# Interface mutations in an antibody Fv directed at a bacterial cupin

A loop tyrosine near the C-terminus marks the binding site on the target, a bacterial cupin type-2 domain-containing protein. The site also includes aliphatic side chains and residues of both charges. All structures and binding effects described here are computed rather than measured, and they may be mistaken.

Target sequence: MVSETRLFPVADFIQPSEDLPIRSVVLETPESVIVVWYVNPGQEIAAHVHPYGQDTWTILSGTADYFQGNGIVSRIKTNDIAVAKPNQVHGARTVGNSPFIFVSVVAPGGAGYALADK

Starting antibody Fv: VH: QVELVQSGAEVKKPGESLKISCKGSGYSLSDSAFGWVRQAPGKGLEWMGEIRLDKLKTEYSPSFQGQVTISADKSISTAYLQWSSLKASDTAMYYCARIVYLYFHFEYWGQGTLVTVSS VL: DIALTQPASVSGSPGQSITISCTGTSSDVRNLEFLSWYQQHPGKAPKLMIYEARQLPSGVSNRFSGSKSGNTASLTISGLQAEDEADYYCSSYVPKQKIWVFGGGTKLTVL

Computed backbone of the complex, before any changes:
Amino acid sequence: MVSETRLFPVADFIQPSEDLPIRSVVLETPESVIVVWYVNPGQEIAAHVHPYGQDTWTILSGTADYFQGNGIVSRIKTNDIAVAKPNQVHGARTVGNSPFIFVSVVAPGGAGYALADK
Amino acid sequence: QVELVQSGAEVKKPGESLKISCKGSGYSLSDSAFGWVRQAPGKGLEWMGEIRLDKLKTEYSPSFQGQVTISADKSISTAYLQWSSLKASDTAMYYCARIVYLYFHFEYWGQGTLVTVSS
Amino acid sequence: DIALTQPASVSGSPGQSITISCTGTSSDVRNLEFLSWYQQHPGKAPKLMIYEARQLPSGVSNRFSGSKSGNTASLTISGLQAEDEADYYCSSYVPKQKIWVFGGGTKLTVL
């Protein structure tokens, strides 16, 4: 019996881009959406919210300024976990000379989005 | 709410210049990208190009490179599409649309500007 | 050439479900990762109906749904209503060329 794929190497989902970061979906189910982000120096993930879900980031590599809304910005780096609960503003701008790489899990699926101010 | 309001319909002759506008309002537009989409009479949608307001960076469809100029005035959240010399084949509806690169789609659309170019 | 291919027309009766397909012609459309669907009534601007192939924007009826398999995406309209009669376009970003592509459009007729 062919079983479903349950192991997803992050390297298979890294999509570097010269201009804009790419939202690389690993897996989408009703329970969650798993995304790998690769954000080059000079690139940014626009500030936004998920009205109906939580976005949890696990930082795999690099450093960024993490936007939390109302001008609140925190430095995040490798091994940090960042959590945006429903309607909490989140986004990031890569800092330094190395790509900022992380896994995002939005739960549940169908969480929606709206752009927001940093 | 986000709104995109375009300038009014235009009737022009071949060889004339034209600049049409698309003004955005609502949420912060400082990081917005605005695309221009052409629809010739009875035809489908064609992406012409876009501009990001933060750095005024443009990208053009190969089919429209050198045919039009896309520009913007960030202080009034307005994008422009401009021809130096119109042709009859430029007769079409022209839409502006706000591009969301977080999820790669055209989130909001202006009402369109009908441009008619005839002798 | 990078293209999105749609049928020219589809039709259905009120209450039925119908499906509109959109097929990418090249690996450059990346299994339709960046695919979106737009509804356009005559004389009106397009309206976003589906983004990222399956996601429903706020304010869009859940009678509309999207799916994909490989390089083919589908827009499904359940409980077909007269107001669903419109043109439907798929579109995708192509990161390698930094361009957007629209499908040729599908005219939906409600009989």

Residues are numbered sequentially along each chain, not by an antibody scheme. In the starting model, the tyrosine, target Tyr113, meets both CDR-H3 and the light chain, while the target loop from Asp19 to Arg23 contacts CDR-H2, CDR-H3 and the light-chain CDRs. Each trial is compared with the parent sequence, meaning the best design up to that point.

## Trial 1: heavy-chain R52A + K57D

Heavy-chain Arg52 and Lys57 in CDR-H2 both form salt bridges with target Asp19, and the arginine also rests against target Leu20. The R52A + K57D variant is predicted to bind far less tightly than the parent sequence.

No reliable bound structure emerges. The mutations remove the positive charges facing target Asp19 and add a negative one where heavy-chain Glu59 is already close. Repulsion is a plausible cause, although the two effects cannot be separated.

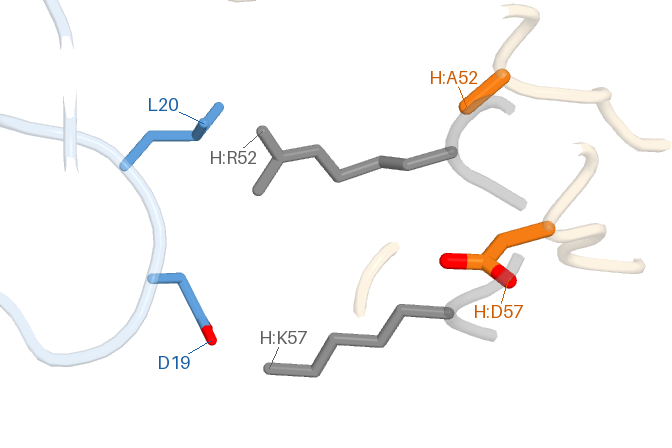
Heavy-chain R52A + K57D with target Asp19 and Leu20, showing old side chains in gray, new ones in orange and target residues in blue. In every panel, a dashed line is a polar contact in that particular model; the text goes by what most predictions agree on, which may be fewer bonds.

## Trial 2: heavy-chain Y101M

Heavy-chain Tyr101 in CDR-H3 lies against target Leu20. Adding Y101M to the binder is expected to make binding much weaker.

The variant cannot be placed on the target with confidence. Methionine is hydrophobic but flexible, so the position may need a broad, rigid ring to cover the leucine or to support the shape of CDR-H3.

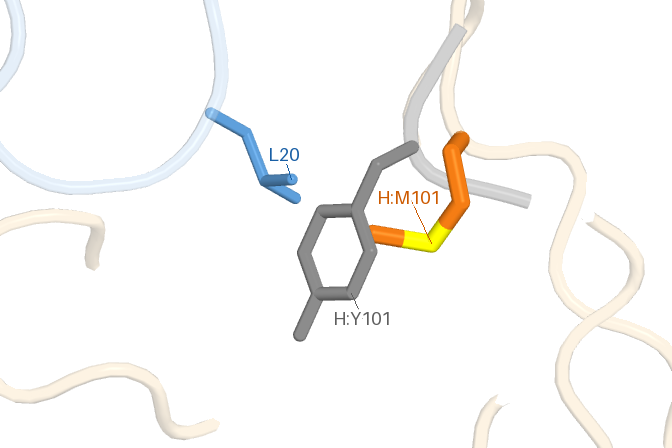
Heavy-chain Y101M beside target Leu20.

## Trial 3: light-chain E33T + Q55K

Light-chain Glu33 in CDR-L1 hydrogen-bonds to target Gln15, and light-chain Gln55 in CDR-L2 to target Glu28. With E33T + Q55K, the binder ends up binding worse in the model.

The threonine makes no lasting target contact, and the lysine sits near target Arg23 without keeping the bond to Glu28. Exchanging a hydrogen bond for a like-charge encounter could explain the decline, but neither mutation is tested alone.

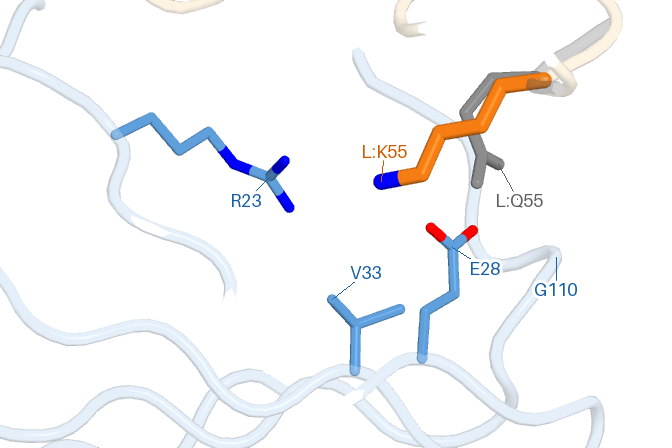
Light-chain Q55K with target Arg23, Glu28, Val33 and Gly110.

## Trial 4: light-chain F34Y

Light-chain Phe34 in CDR-L1 packs against target Ile22. In the presence of F34Y, predicted binding appears essentially unaffected, and the parent sequence is retained.

The tyrosine only grazes target Ile22 and Arg23, while heavy-chain Asp31 gains a contact with target Ala46. The added hydroxyl finds no hydrogen-bond partner on the target, which may be why it brings no advantage.

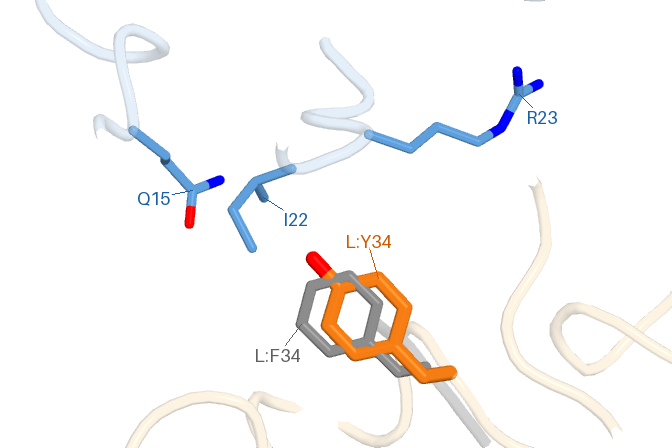
Light-chain F34Y with target Gln15, Ile22 and Arg23.

## Trial 5: light-chain E33N

Light-chain Glu33, hydrogen-bonded to target Gln15, is replaced by a shorter, neutral amide. The E33N variant probably binds more strongly, according to the prediction, and becomes the parent sequence.

The asparagine packs against target Val25, and both this position and light-chain Arg30 lose their hydrogen bonds to target Gln15. New packing joins light-chain Glu52 to target Val25, light-chain Arg54 to target Glu28, and heavy-chain Lys57 to target Asp19. A neutral residue may settle more readily beside the valine, allowing a closer fit that outweighs the lost bonds.

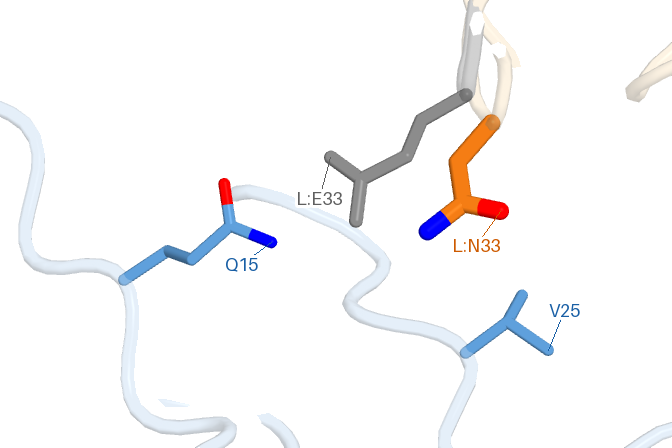
Light-chain E33N with target Gln15 and Val25.

## Trial 6: light-chain P57M

Light-chain Pro57 in CDR-L2 has no persistent contact with the target. P57M seems to help computed binding and is carried forward with E33N.

The methionine just reaches target Tyr113, while heavy-chain Lys57 loses its recent packing against target Asp19. The longer side chain may extend the nonpolar surface around the tyrosine, or removing proline may relax the loop. So light a contact does not fully explain the gain.

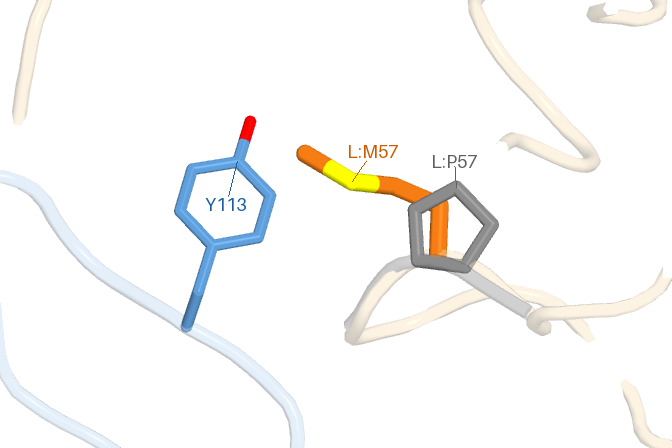
Light-chain P57M beside target Tyr113.

## Trial 7: heavy-chain R52K

Heavy-chain Arg52 pairs with target Asp19 and leans on target Leu20, and lysine conserves its charge. The R52K variant is predicted to bind less tightly than the parent sequence.

The lysine keeps the leucine contact but loses the salt bridge. Positive charge alone therefore seems insufficient: the reach and hydrogen-bonding geometry of arginine's guanidinium group probably suit this carboxylate better.

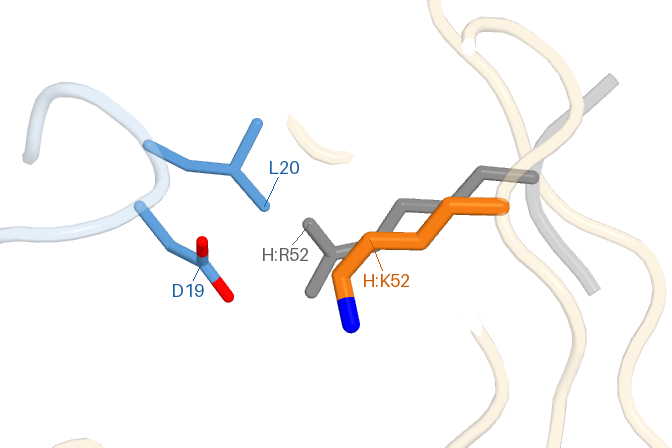
Heavy-chain R52K with target Asp19 and Leu20.

## Trial 8: heavy-chain Y103R

Heavy-chain Tyr103 in CDR-H3 packs against target Arg23 and Tyr113. Introducing Y103R is expected to make binding far weaker.

The model yields no dependable complex from which to read contacts. Loss of a ring that touches both target loops is a likely cause, and a positive charge next to target Arg23 may add to the penalty.

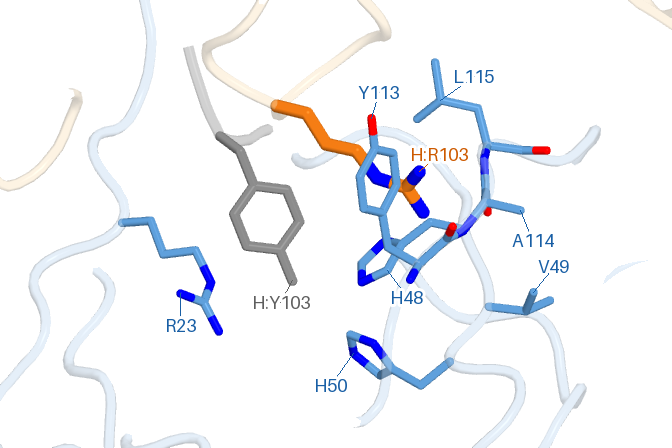
Heavy-chain Y103R, overlaid on the parent's pose, with target residues including Arg23, His48, His50, Tyr113 and Leu115.

## Trial 9: light-chain R54H

Light-chain Arg54 in CDR-L2 lies along target Glu28 and forms a salt bridge with it. With R54H, the binder ends up with worse predicted binding.

The histidine still packs against the glutamate but offers a hydrogen bond in place of the salt bridge. Packing is also lost between light-chain Glu52 and target Val25, and between light-chain Pro95 and target Ile22. A shorter, mostly neutral side chain appears to be an incomplete substitute for arginine here.

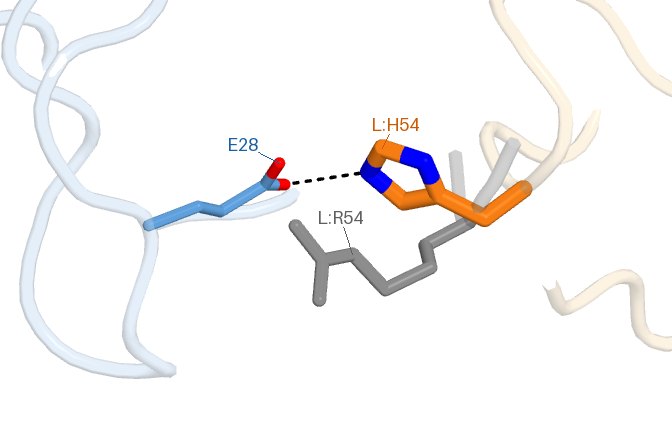
Light-chain R54H beside target Glu28.

## Trial 10: heavy-chain S28N + R52K

Heavy-chain Ser28 in CDR-H1 hydrogen-bonds to target Asp117, while heavy-chain Arg52 engages target Asp19 and Leu20. In the presence of S28N + R52K, modelled binding appears diminished.

The asparagine merely brushes target Asp117, and the lysine again retains only the leucine contact. Because R52K alone gives a comparable decline, the missing salt bridge could account for the result. The asparagine's own effect remains unresolved.

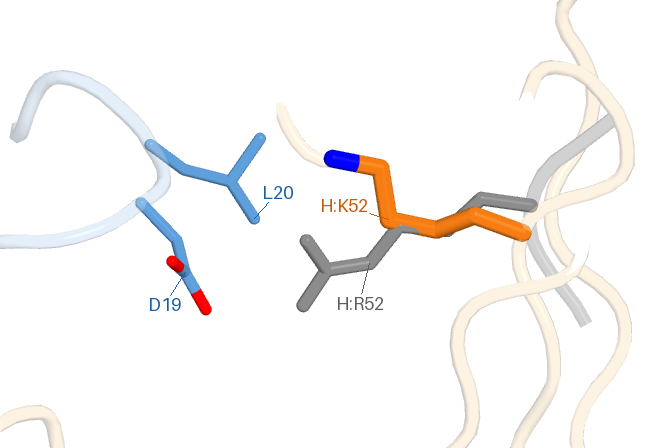
Heavy-chain R52K in the paired variant, with target Asp19 and Leu20.

## Trial 11: heavy-chain E107L + light-chain K98H

In the parent sequence, heavy-chain Glu107 in CDR-H3 hydrogen-bonds to and packs against target Tyr113, and light-chain Lys98 in CDR-L3 forms a salt bridge with target Glu18. The E107L + K98H variant probably binds much less strongly, as computed.

The leucine makes only marginal contact with target Tyr113 and Leu115, as does the histidine with target Asp19. Heavy-chain Phe104 also loses its packing against target Leu20, and light-chain Glu52 against target Val25. Removing polar anchors from both chains may loosen the whole interface, though either mutation could dominate.

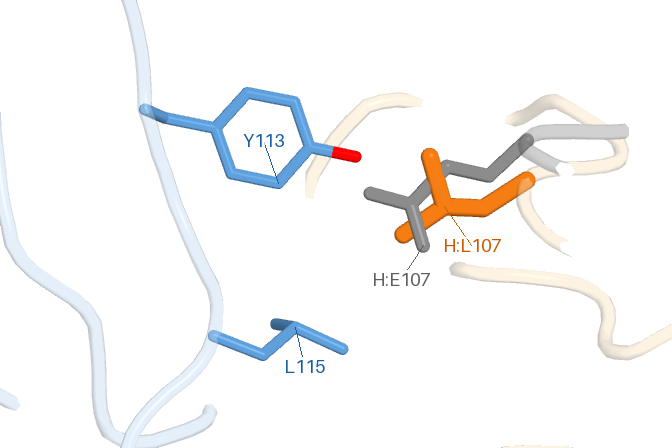
Heavy-chain E107L with target Tyr113 and Leu115.

## Trial 12: heavy-chain Y103T

Heavy-chain Tyr103, which contacts target Arg23 and Tyr113, is changed to a small, neutral residue that also bears a hydroxyl. Y103T seems to hurt predicted binding severely.

No trustworthy binding arrangement is found. Since threonine and arginine both fare poorly, charge repulsion cannot be the whole explanation at this position. The shared loss of the aromatic ring is the simpler inference.

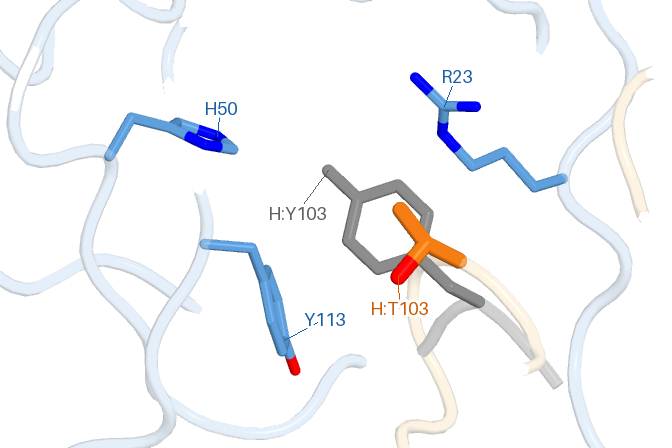
Heavy-chain Y103T with target Arg23, His50 and Tyr113.

## Trial 13: heavy-chain R52K + L102P

Heavy-chain Leu102 in CDR-H3 sits against target Trp37 and His48, and heavy-chain Arg52 contacts target Asp19 and Leu20. The R52K + L102P variant is expected to bind far less tightly than the parent sequence.

Its placement on the target is uncertain. The decline exceeds that of R52K alone, which points to an added cost from L102P. Proline probably covers the target's rings less well and may distort the CDR-H3 backbone.

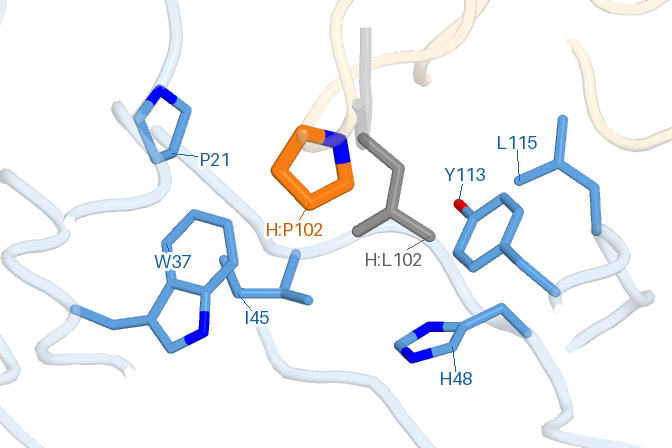
Heavy-chain L102P with target residues including Pro21, Trp37, Ile45 and His48.

## Trial 14: heavy-chain S28T + H105I

Heavy-chain Ser28 hydrogen-bonds to target Asp117, and heavy-chain His105 in CDR-H3 both hydrogen-bonds to and packs against target Tyr113. Adding S28T + H105I is predicted to make binding tighter, and both mutations enter the parent sequence.

The threonine preserves the bond to the aspartate, while the isoleucine packs against the tyrosine without a hydrogen bond. Light-chain Tyr93 gains packing with target Leu20, and light-chain Lys98 with target Asp19. The β-branched side chains may steady their loops, and isoleucine may suit the tyrosine ring, but the gain belongs to the pair.

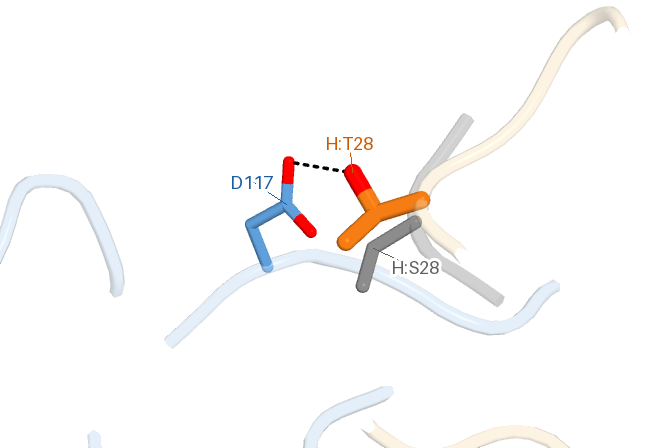
Heavy-chain S28T beside target Asp117.

## Light-chain E33N + P57M with heavy-chain S28T + H105I

The best design overall combines these four mutations. It is predicted to bind far better than the starting Fv, and its interface is modelled with confidence.

Final sequence: VH: QVELVQSGAEVKKPGESLKISCKGSGYTLSDSAFGWVRQAPGKGLEWMGEIRLDKLKTEYSPSFQGQVTISADKSISTAYLQWSSLKASDTAMYYCARIVYLYFIFEYWGQGTLVTVSS VL: DIALTQPASVSGSPGQSITISCTGTSSDVRNLNFLSWYQQHPGKAPKLMIYEARQLMSGVSNRFSGSKSGNTASLTISGLQAEDEADYYCSSYVPKQKIWVFGGGTKLTVL

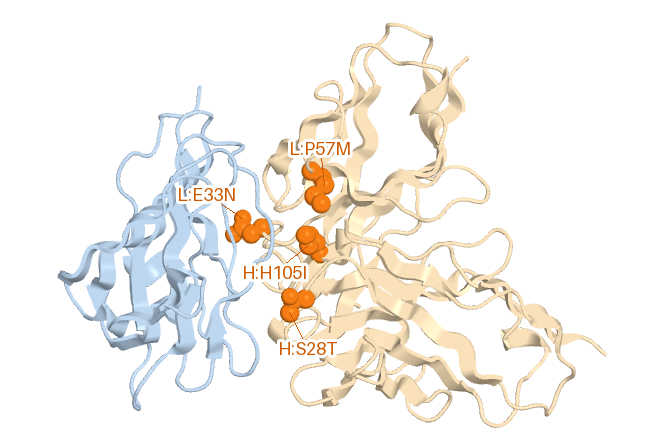
The final complex, with the target in pale blue, the binder in pale orange and side chains that differ from the start as orange spheres.

## What the target wants from a binder

The predictions favor an aromatic and hydrophobic CDR-H3 core: heavy-chain Tyr101 against target Leu20, heavy-chain Leu102 against target Trp37 and His48, and heavy-chain Tyr103 against target Arg23 and Tyr113. In the best design, heavy-chain Ile105 and light-chain Tyr51 and Met57 also pack around target Tyr113, while heavy-chain Glu107 hydrogen-bonds to it.

Around this core, they favor arginine at heavy-chain position 52 and light-chain position 54, paired with target Asp19 and Glu28 respectively, with heavy-chain Lys57 also facing the aspartate. A small hydroxyl-bearing residue at heavy-chain position 28 maintains the bond to target Asp117. Asparagine at light-chain position 33 suits target Val25, and hydrogen bonds to target Gln15 appear dispensable.

The predictions argue against replacing heavy-chain Tyr101 or Tyr103 with nonaromatic residues, placing proline at heavy-chain position 102, or shortening either salt-bridging arginine. Less directly, the paired mutations caution against adding like charges near target Asp19 or Arg23, and against removing the polar contacts of heavy-chain Glu107 and light-chain Lys98 together.